Student: The target is a STAS domain-containing protein from Streptomycetaceae.

Target sequence: MNTTEPLTITVQHSAPGRVVLTLSGPCDFETVDDLRRAADGALARVPAPQCLTLDFTAVDACDSSGLSAMIWIKRCTDTDGVQLHLVGLNQHQRQVMVITGLDGYLADALTGPCQDHGEETAAATAT

Starting minibinder: NNEEEDKILFKGAKIILEIIAFLLKDGDFSDKIIVQLINRFFKIVKKIKSKRRKRILFRKYRKVMKLL

Predicted starting complex, target first:
């Protein structure tokens, strides 16, 4: 019943060199392969991205399989020289990352969304 | 309280072992992250006051390490 809910992944190429994967639904052992595949696809693009963002805002459930996928993706992005960013994590997910020490391993990815690459950030600085 | 703190630590330690098991099954991960997770596991277990919970965690740990 509740294990039949799919993970929906929306891919956005909103700026040169930047890919955003917007996630909706559970991130668990039944869905984690979809996340890995989407991240792998994003990294395999030509030209390769400079930055990959995973948006967890619409992800409620994230178990040890989901956390393991984050580690896997971090390794892939490190290998490819791609910046990884994890945004939208809820308070429970953040607490689990602190308890497990993954907040340290993923520290660079937890600094917020990808930074602009010379594109128009004037709107942010103008305010 | 001590019992609620032990429950949280116990859950965290179990999650660490599950992550280690998953990473070992992939067979492709660096020893660095696995060592970091093992070190974190023992730091958590050291804080747990319940001897029963510690025994359960050490049994799981030995089982996971057999995947090497």
């Amino acid at each position: 019943m509740n294990t039949t809910e799919p993970l929906t992944i929306t891919v956005q190429h909103s700026a040169p060199g930047r890919v955003v994967l917007t996630l909706s639904g559970p991130c668990d052992f039944e869905t984690v392969d979809d996340l890995r595949r989407a991240a792998d696809g994003a990294l395999a693009r030509v030209p390769a991205p400079q930055c990959l963002t995973l948006d967890f805002t619409a992800v409620d459930a994230c178990d040890s399989s989901g956390l393991s996928a984050m580690i896997w993706i971090k390794r892939c992005t490190d290998t490819d020289g791609v910046q990884l960013h994890l945004v939208g994590l809820n308070q429970h997910q953040r607490q689990v990352m602190v308890i497990t020490g993954l907040d340290g391993y993923l520290a660079d990815a937890l600094t917020g969304p990808c930074q602009d690459h010379g594109e128009e950030t004037a709107a942010a600085t103008a305010t | 309280n001590n019992e609620e703190e032990d429950k949280i630590l116990f859950k965290g330690a179990k999650i660490i072992l599950e992550i280690i098991a998953f990473l070992l099954k992939d067979g492709d991960f660096s020893d660095k992250i696995i060592v970091q997770l093992i070190n974190r596991f023992f730091k958590i277990v050291k804080k747990i006051k319940s001897k029963r919970r510690k025994r359960i965690l050490f049994r799981k740990y030995r089982k996971v390490m057999k995947l090497l």

Tutor: Every structure and outcome here is a computed prediction, with no binding measurements behind it.

Student: Would the first mutation, I16→F, be a step backward for this binder?

Tutor: Yes, predicted binding worsens sharply. I16, in the binder's first helix, rests against target T100, and with phenylalanine no reliable bound arrangement emerges. The ring may be too bulky there.

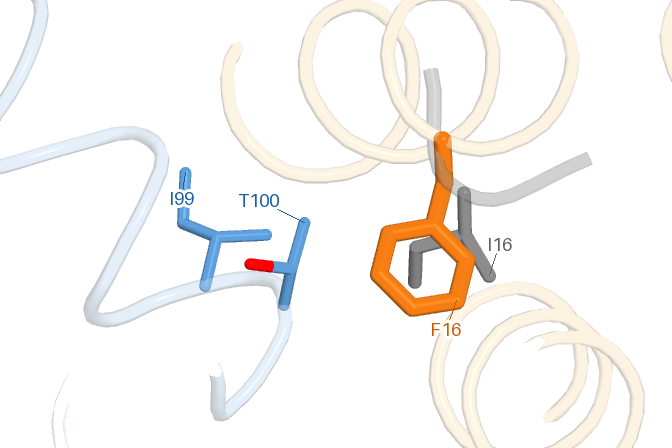
I16→F near target I99 and T100, with the old side chain gray, the new one orange and target residues blue. Dashes in these pictures mark polar contacts in a single prediction; the text follows the consensus of the predictions, so the two can differ.

Student: Is R40→L likely to strengthen binding?

Tutor: No, it is predicted to weaken it greatly. From the binder's second helix, R40 hydrogen-bonds to the backbone of target V98 and I99 and lies against T100 and G101. Leucine's side chain cannot make those bonds, which may be why the complex becomes uncertain.

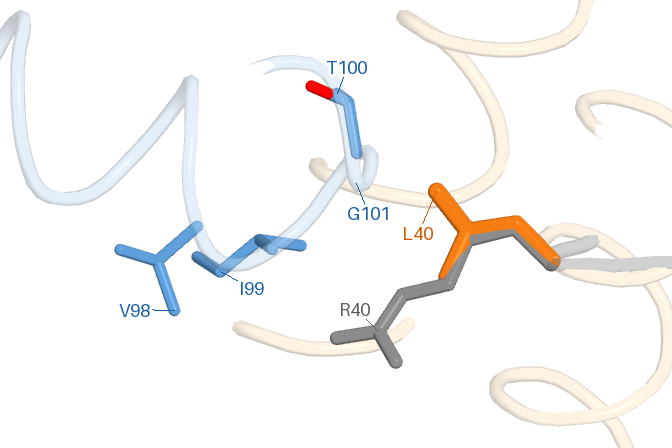
R40→L laid onto the earlier design's pose, beside target V98, I99, T100 and G101.

Student: Is binding enhanced by D26→E?

Tutor: No, it is essentially unaltered in the prediction. Either acid reaches from the first helix to form a salt bridge with target R36, so length seems unimportant. The binder keeps D26.

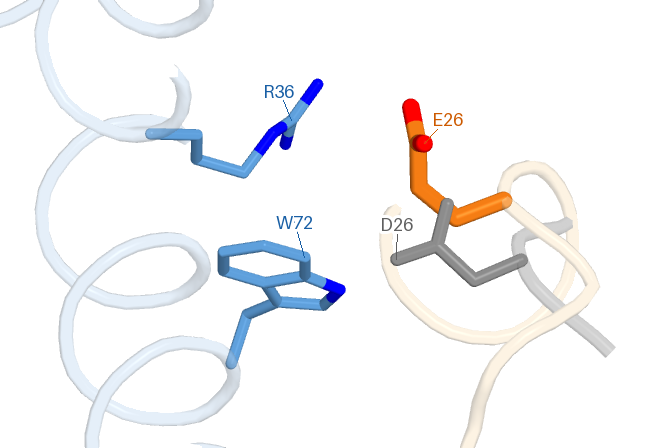
D26→E with target R36 and W72.

Student: True or false: relative to the best design so far, E5→I would favor binding.

Tutor: False; computed binding is about the same. Neither side chain at this first-helix position has a lasting contact with the target.

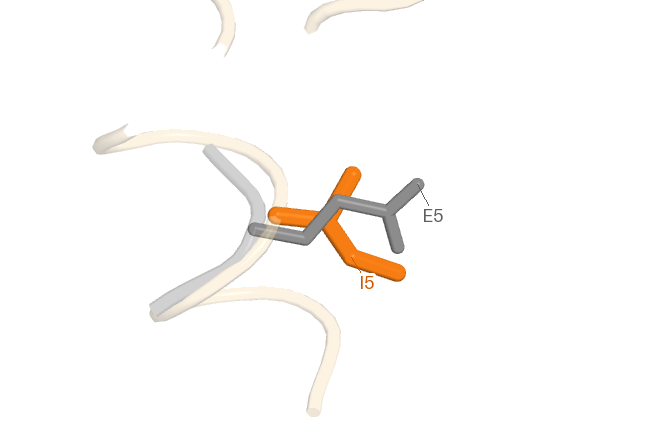
E5→I, with no target residue close enough to draw.

Student: Is R40→M a gain, a loss or neutral?

Tutor: A large predicted loss, with no dependable placement on the target. Methionine is long and flexible like arginine but lacks its hydrogen-bond donors, suggesting that reach alone is insufficient.

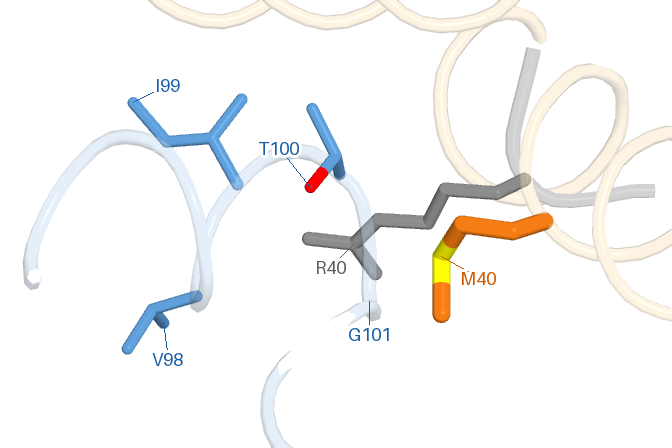
R40→M with target V98, I99, T100 and G101.

Student: Would I15→V/R40→K/I44→Y set the binder back?

Tutor: Yes, modelled binding is far worse. In the first helix, I15 touches target V96 and T100, while the smaller valine keeps only T100. Lysine also meets T100 but loses arginine's backbone bonds and its contact with target G101. In the second helix, tyrosine stays against target I99 and adds a hydrogen bond to its backbone. Losing arginine is a plausible cause, but this round cannot separate the mutations.

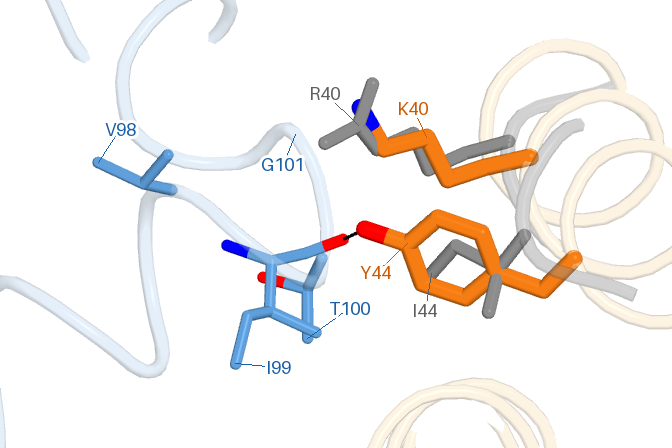
R40→K/I44→Y with target V98, I99, T100 and G101.

Student: Is F22→I likely to tighten binding?

Tutor: Yes, predicted binding improves. Phenylalanine in the first helix lies against target S68, whereas isoleucine meets both S64 and S68. Its compact, branched shape may fit better beside these small serines. This becomes the best design so far.

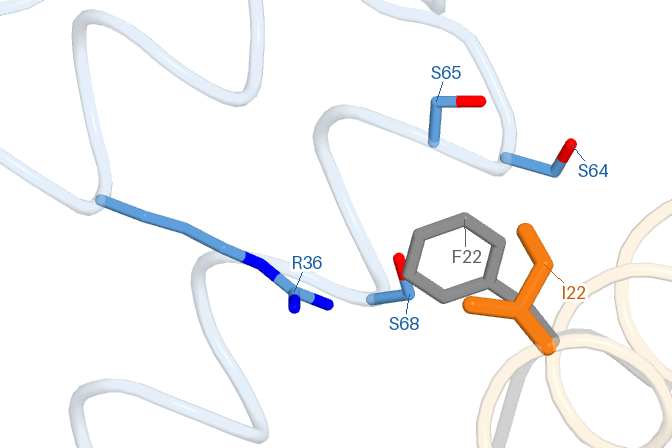
F22→I with target R36, S64, S65 and S68.

Student: On that new background, does D26→E enhance binding?

Tutor: No, the prediction again hardly moves. The salt bridge to target R36 survives the longer side chain, and the binder retains D26.

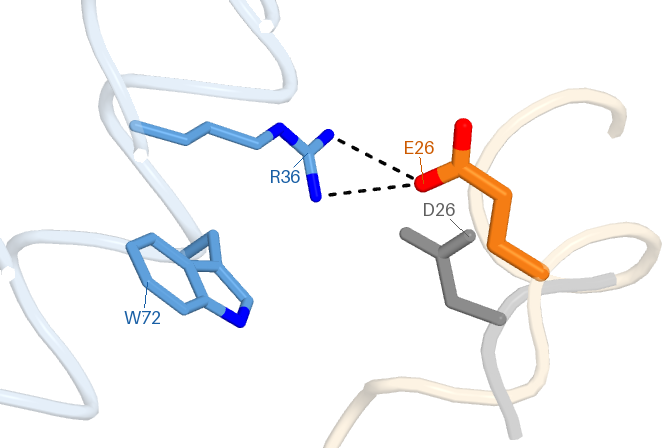
D26→E beside target R36 and W72.

Student: True or false: L9→R/D28→E/R40→W would favor binding.

Tutor: False; it is predicted to disfavor it strongly. Beforehand, L9 in the binder's first helix grazes target I99, and D28 in its loop holds target R75 through a salt bridge and a backbone hydrogen bond. The variant has no trustworthy pose from which to read new contacts. Losing the backbone bonds made by binder R40 would fit earlier rounds, though the other mutations may contribute.

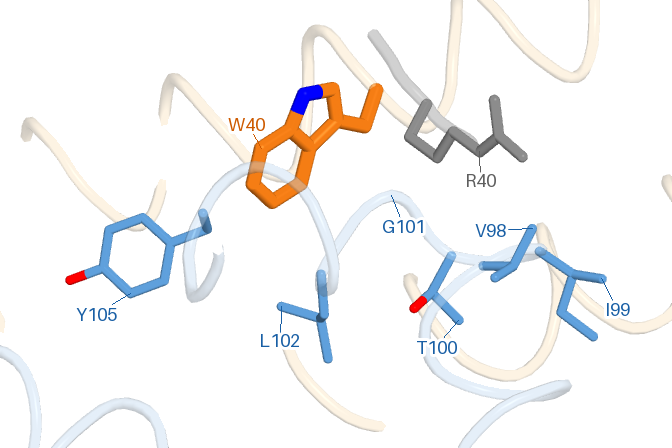
R40→W with target V98, I99, T100, G101, L102 and Y105.

Student: How would you label L23→Q/F29→Y/R52→K: gain, loss or neutral?

Tutor: A predicted gain, and all three are carried forward. In the first helix, leucine's contact with target I71 gives way to glutamine's hydrogen bonds with the side chain and backbone of target S68. Binder loop position 29 only brushes target R75 before and after, and position 52 in the third helix has no steady contact either way. The new bonds are the likeliest explanation, although glutamine is not tested alone.

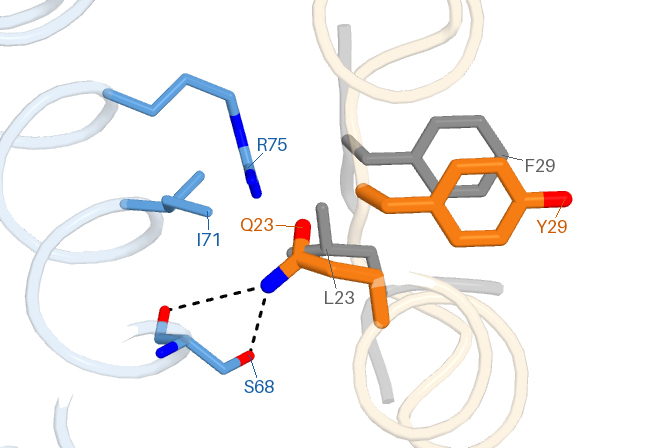
L23→Q/F29→Y with target S68, I71 and R75.

Student: Would E18→Q be a step backward?

Tutor: No, in the prediction it is more like standing still. Glutamate and glutamine both hydrogen-bond from the first helix to target S64, so the charge appears dispensable.

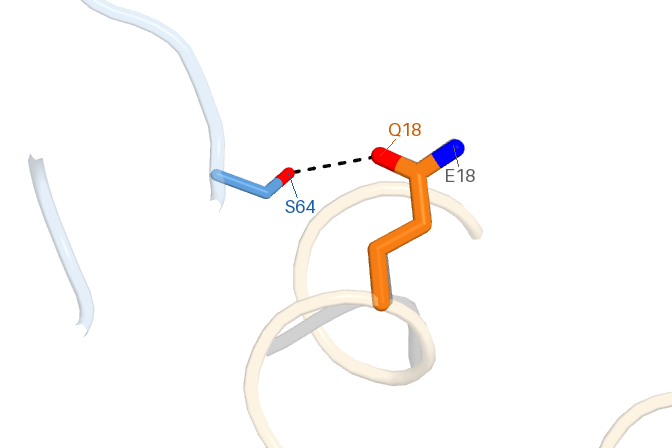
E18→Q with target S64.

Student: Is E18→D likely to strengthen binding?

Tutor: No, it is predicted to be neutral. The shorter acid loses the hydrogen bond and only skims target S64, while binder I8 settles against target I99. Either that compensates or the bond matters little.

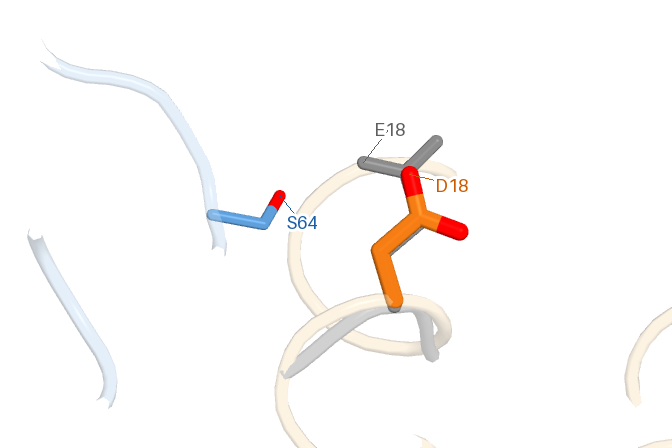
E18→D with target S64.

Student: Is binding enhanced by E18→H?

Tutor: No, computed binding is essentially unchanged. Histidine keeps a hydrogen bond to target S64 and also leans against it, with no evident benefit. The binder keeps E18.

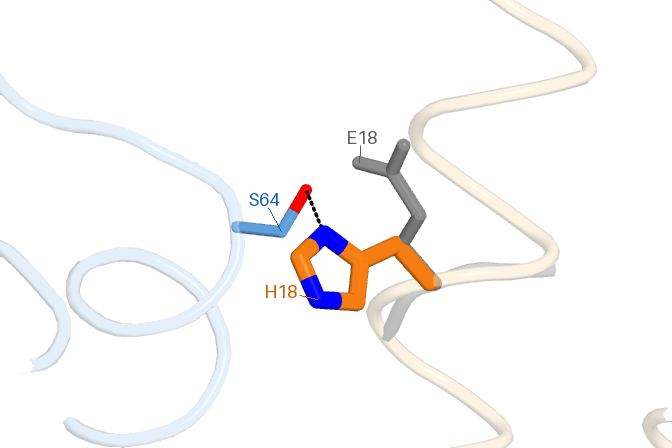
E18→H with target S64.

Student: True or false: S30→A would favor binding.

Tutor: False; binding is expected to be unaffected. Serine and alanine in this binder loop both make only glancing contact with target R75, so the hydroxyl seems to add little.

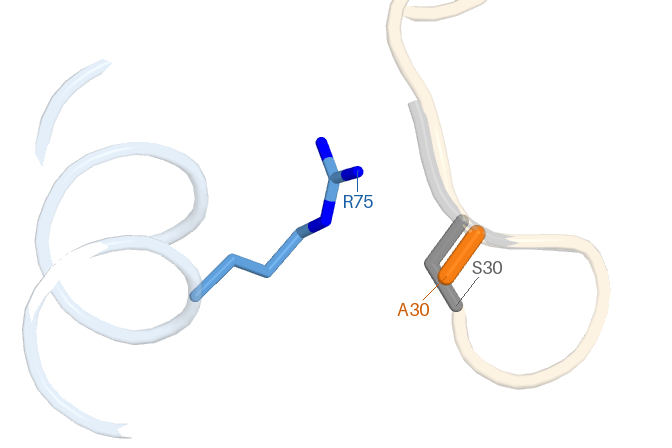
S30→A with target R75.

Student: Gain, loss or neutral for Q23→M/G27→K/S30→T?

Tutor: A predicted loss. Methionine trades the hydrogen bonds with target S68 for nonpolar contact with target I71. In the binder loop, lysine engages the target no more steadily than glycine, while threonine makes fuller contact with target R75. The missing bonds may be responsible, but the loop mutations could matter too.

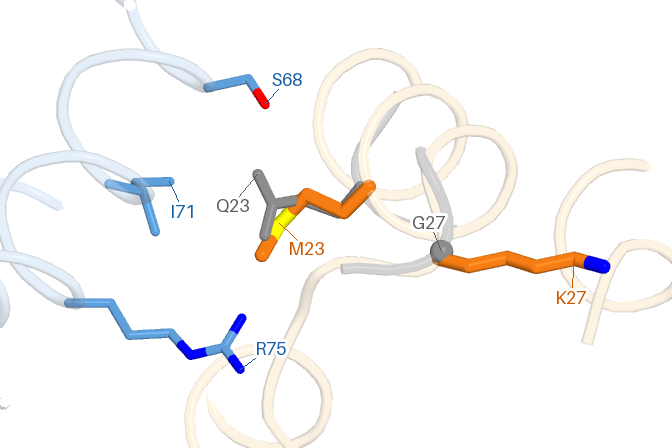
Q23→M/G27→K with target S68, I71 and R75.

Student: Would Q23→F alone be a step backward?

Tutor: Yes, predicted binding worsens. The ring sits against target S68 and I71 but cannot replace glutamine's hydrogen bonds. Elsewhere, binder I8 and E18 gain packing against target I99 and S64 respectively, while binder I15 loses target V96. This single mutation supports the inference that target S68 favors a polar partner at binder position 23.

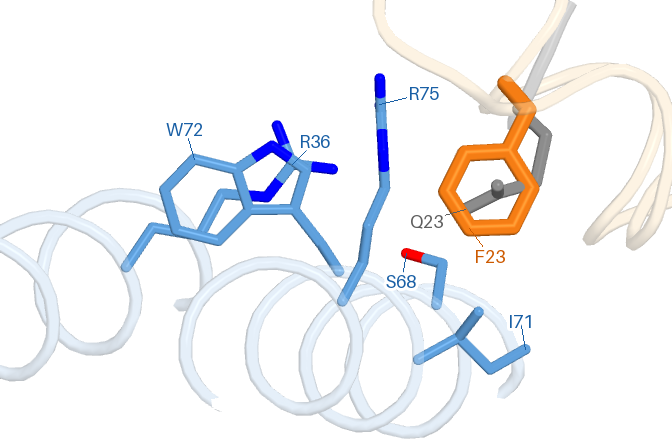
Q23→F with target R36, S68, I71, W72 and R75.

Student: Is I8→F/E18→H/I33→Y likely to strengthen binding?

Tutor: No, modelled binding is much weaker. Phenylalanine in the first helix makes fuller contact with target I99, and histidine touches target S64 without a hydrogen bond. In the second helix, I33 meets target I71 and Y105, but tyrosine keeps only Y105. Binder Q23 also exchanges a hydrogen bond to target S68 for one to R75, and binder D28 loses its bond to target W72. Since E18→H alone is neutral, the bulk at position 8 or 33 may be shifting the interface.

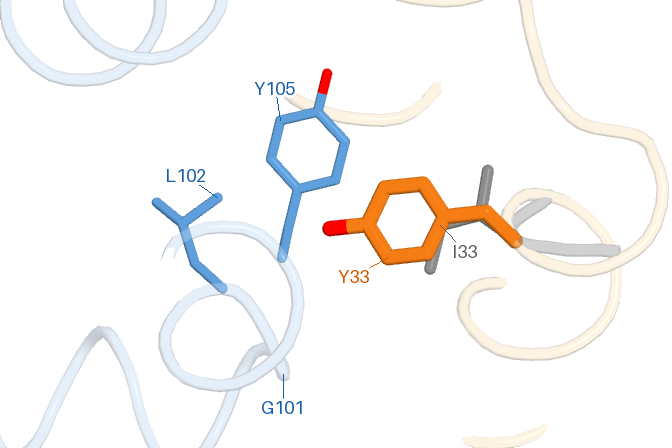
I33→Y with target G101, L102 and Y105, the old binder laid onto the new pose.

Student: Is binding enhanced by I44→L?

Tutor: Yes, it is enhanced in the prediction, and the mutation is kept. Both side chains rest against target I99, so the contacts do not explain the gain. Leucine's different branching may fit better or favor the second helix.

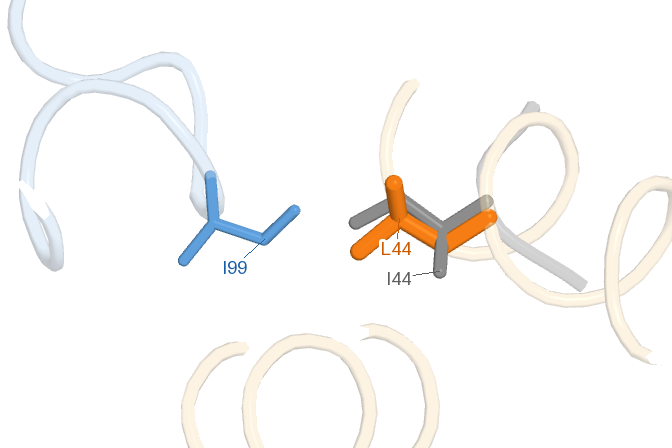
I44→L with target I99.

Student: Which design is best overall?

Tutor: The one carrying F22→I/L23→Q/F29→Y/I44→L/R52→K. It is predicted to bind far better than the start, with a confidently modelled interface.

Final sequence: NNEEEDKILFKGAKIILEIIAIQLKDGDYSDKIIVQLINRFFKLVKKIKSKKRKRILFRKYRKVMKLL

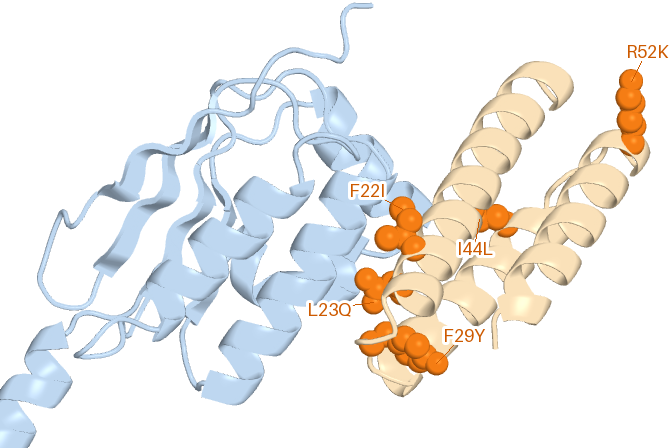
The whole final complex, with the target pale blue, the binder pale orange and side chains that differ from the start as orange spheres.

Student: What does this target want from a binder?

Tutor: The predictions favor aliphatic packing combined with well-placed polar groups. Binder I15 and I16 cover target T100, with I15 also reaching V96. Binder I19 meets target S64 and L67, and binder I22 fits against target S64, S65 and S68. From the second helix, I33 meets target I71 and Y105, and L44 meets target I99.

For polar contacts, they favor binder R40 bonding to the backbone of target V98 and I99, and binder Q23 bonding to target S68. Either acid at binder position 26 pairs with target R36, while binder D28 engages target W72 and R75. Binder position 18 accepts several polar side chains.

Above all, they argue against replacing binder R40, since every variant lacking it fares far worse. They also disfavor phenylalanine at binder position 16 and nonpolar residues at 23, and, less certainly, aromatic bulk at 8 or 33.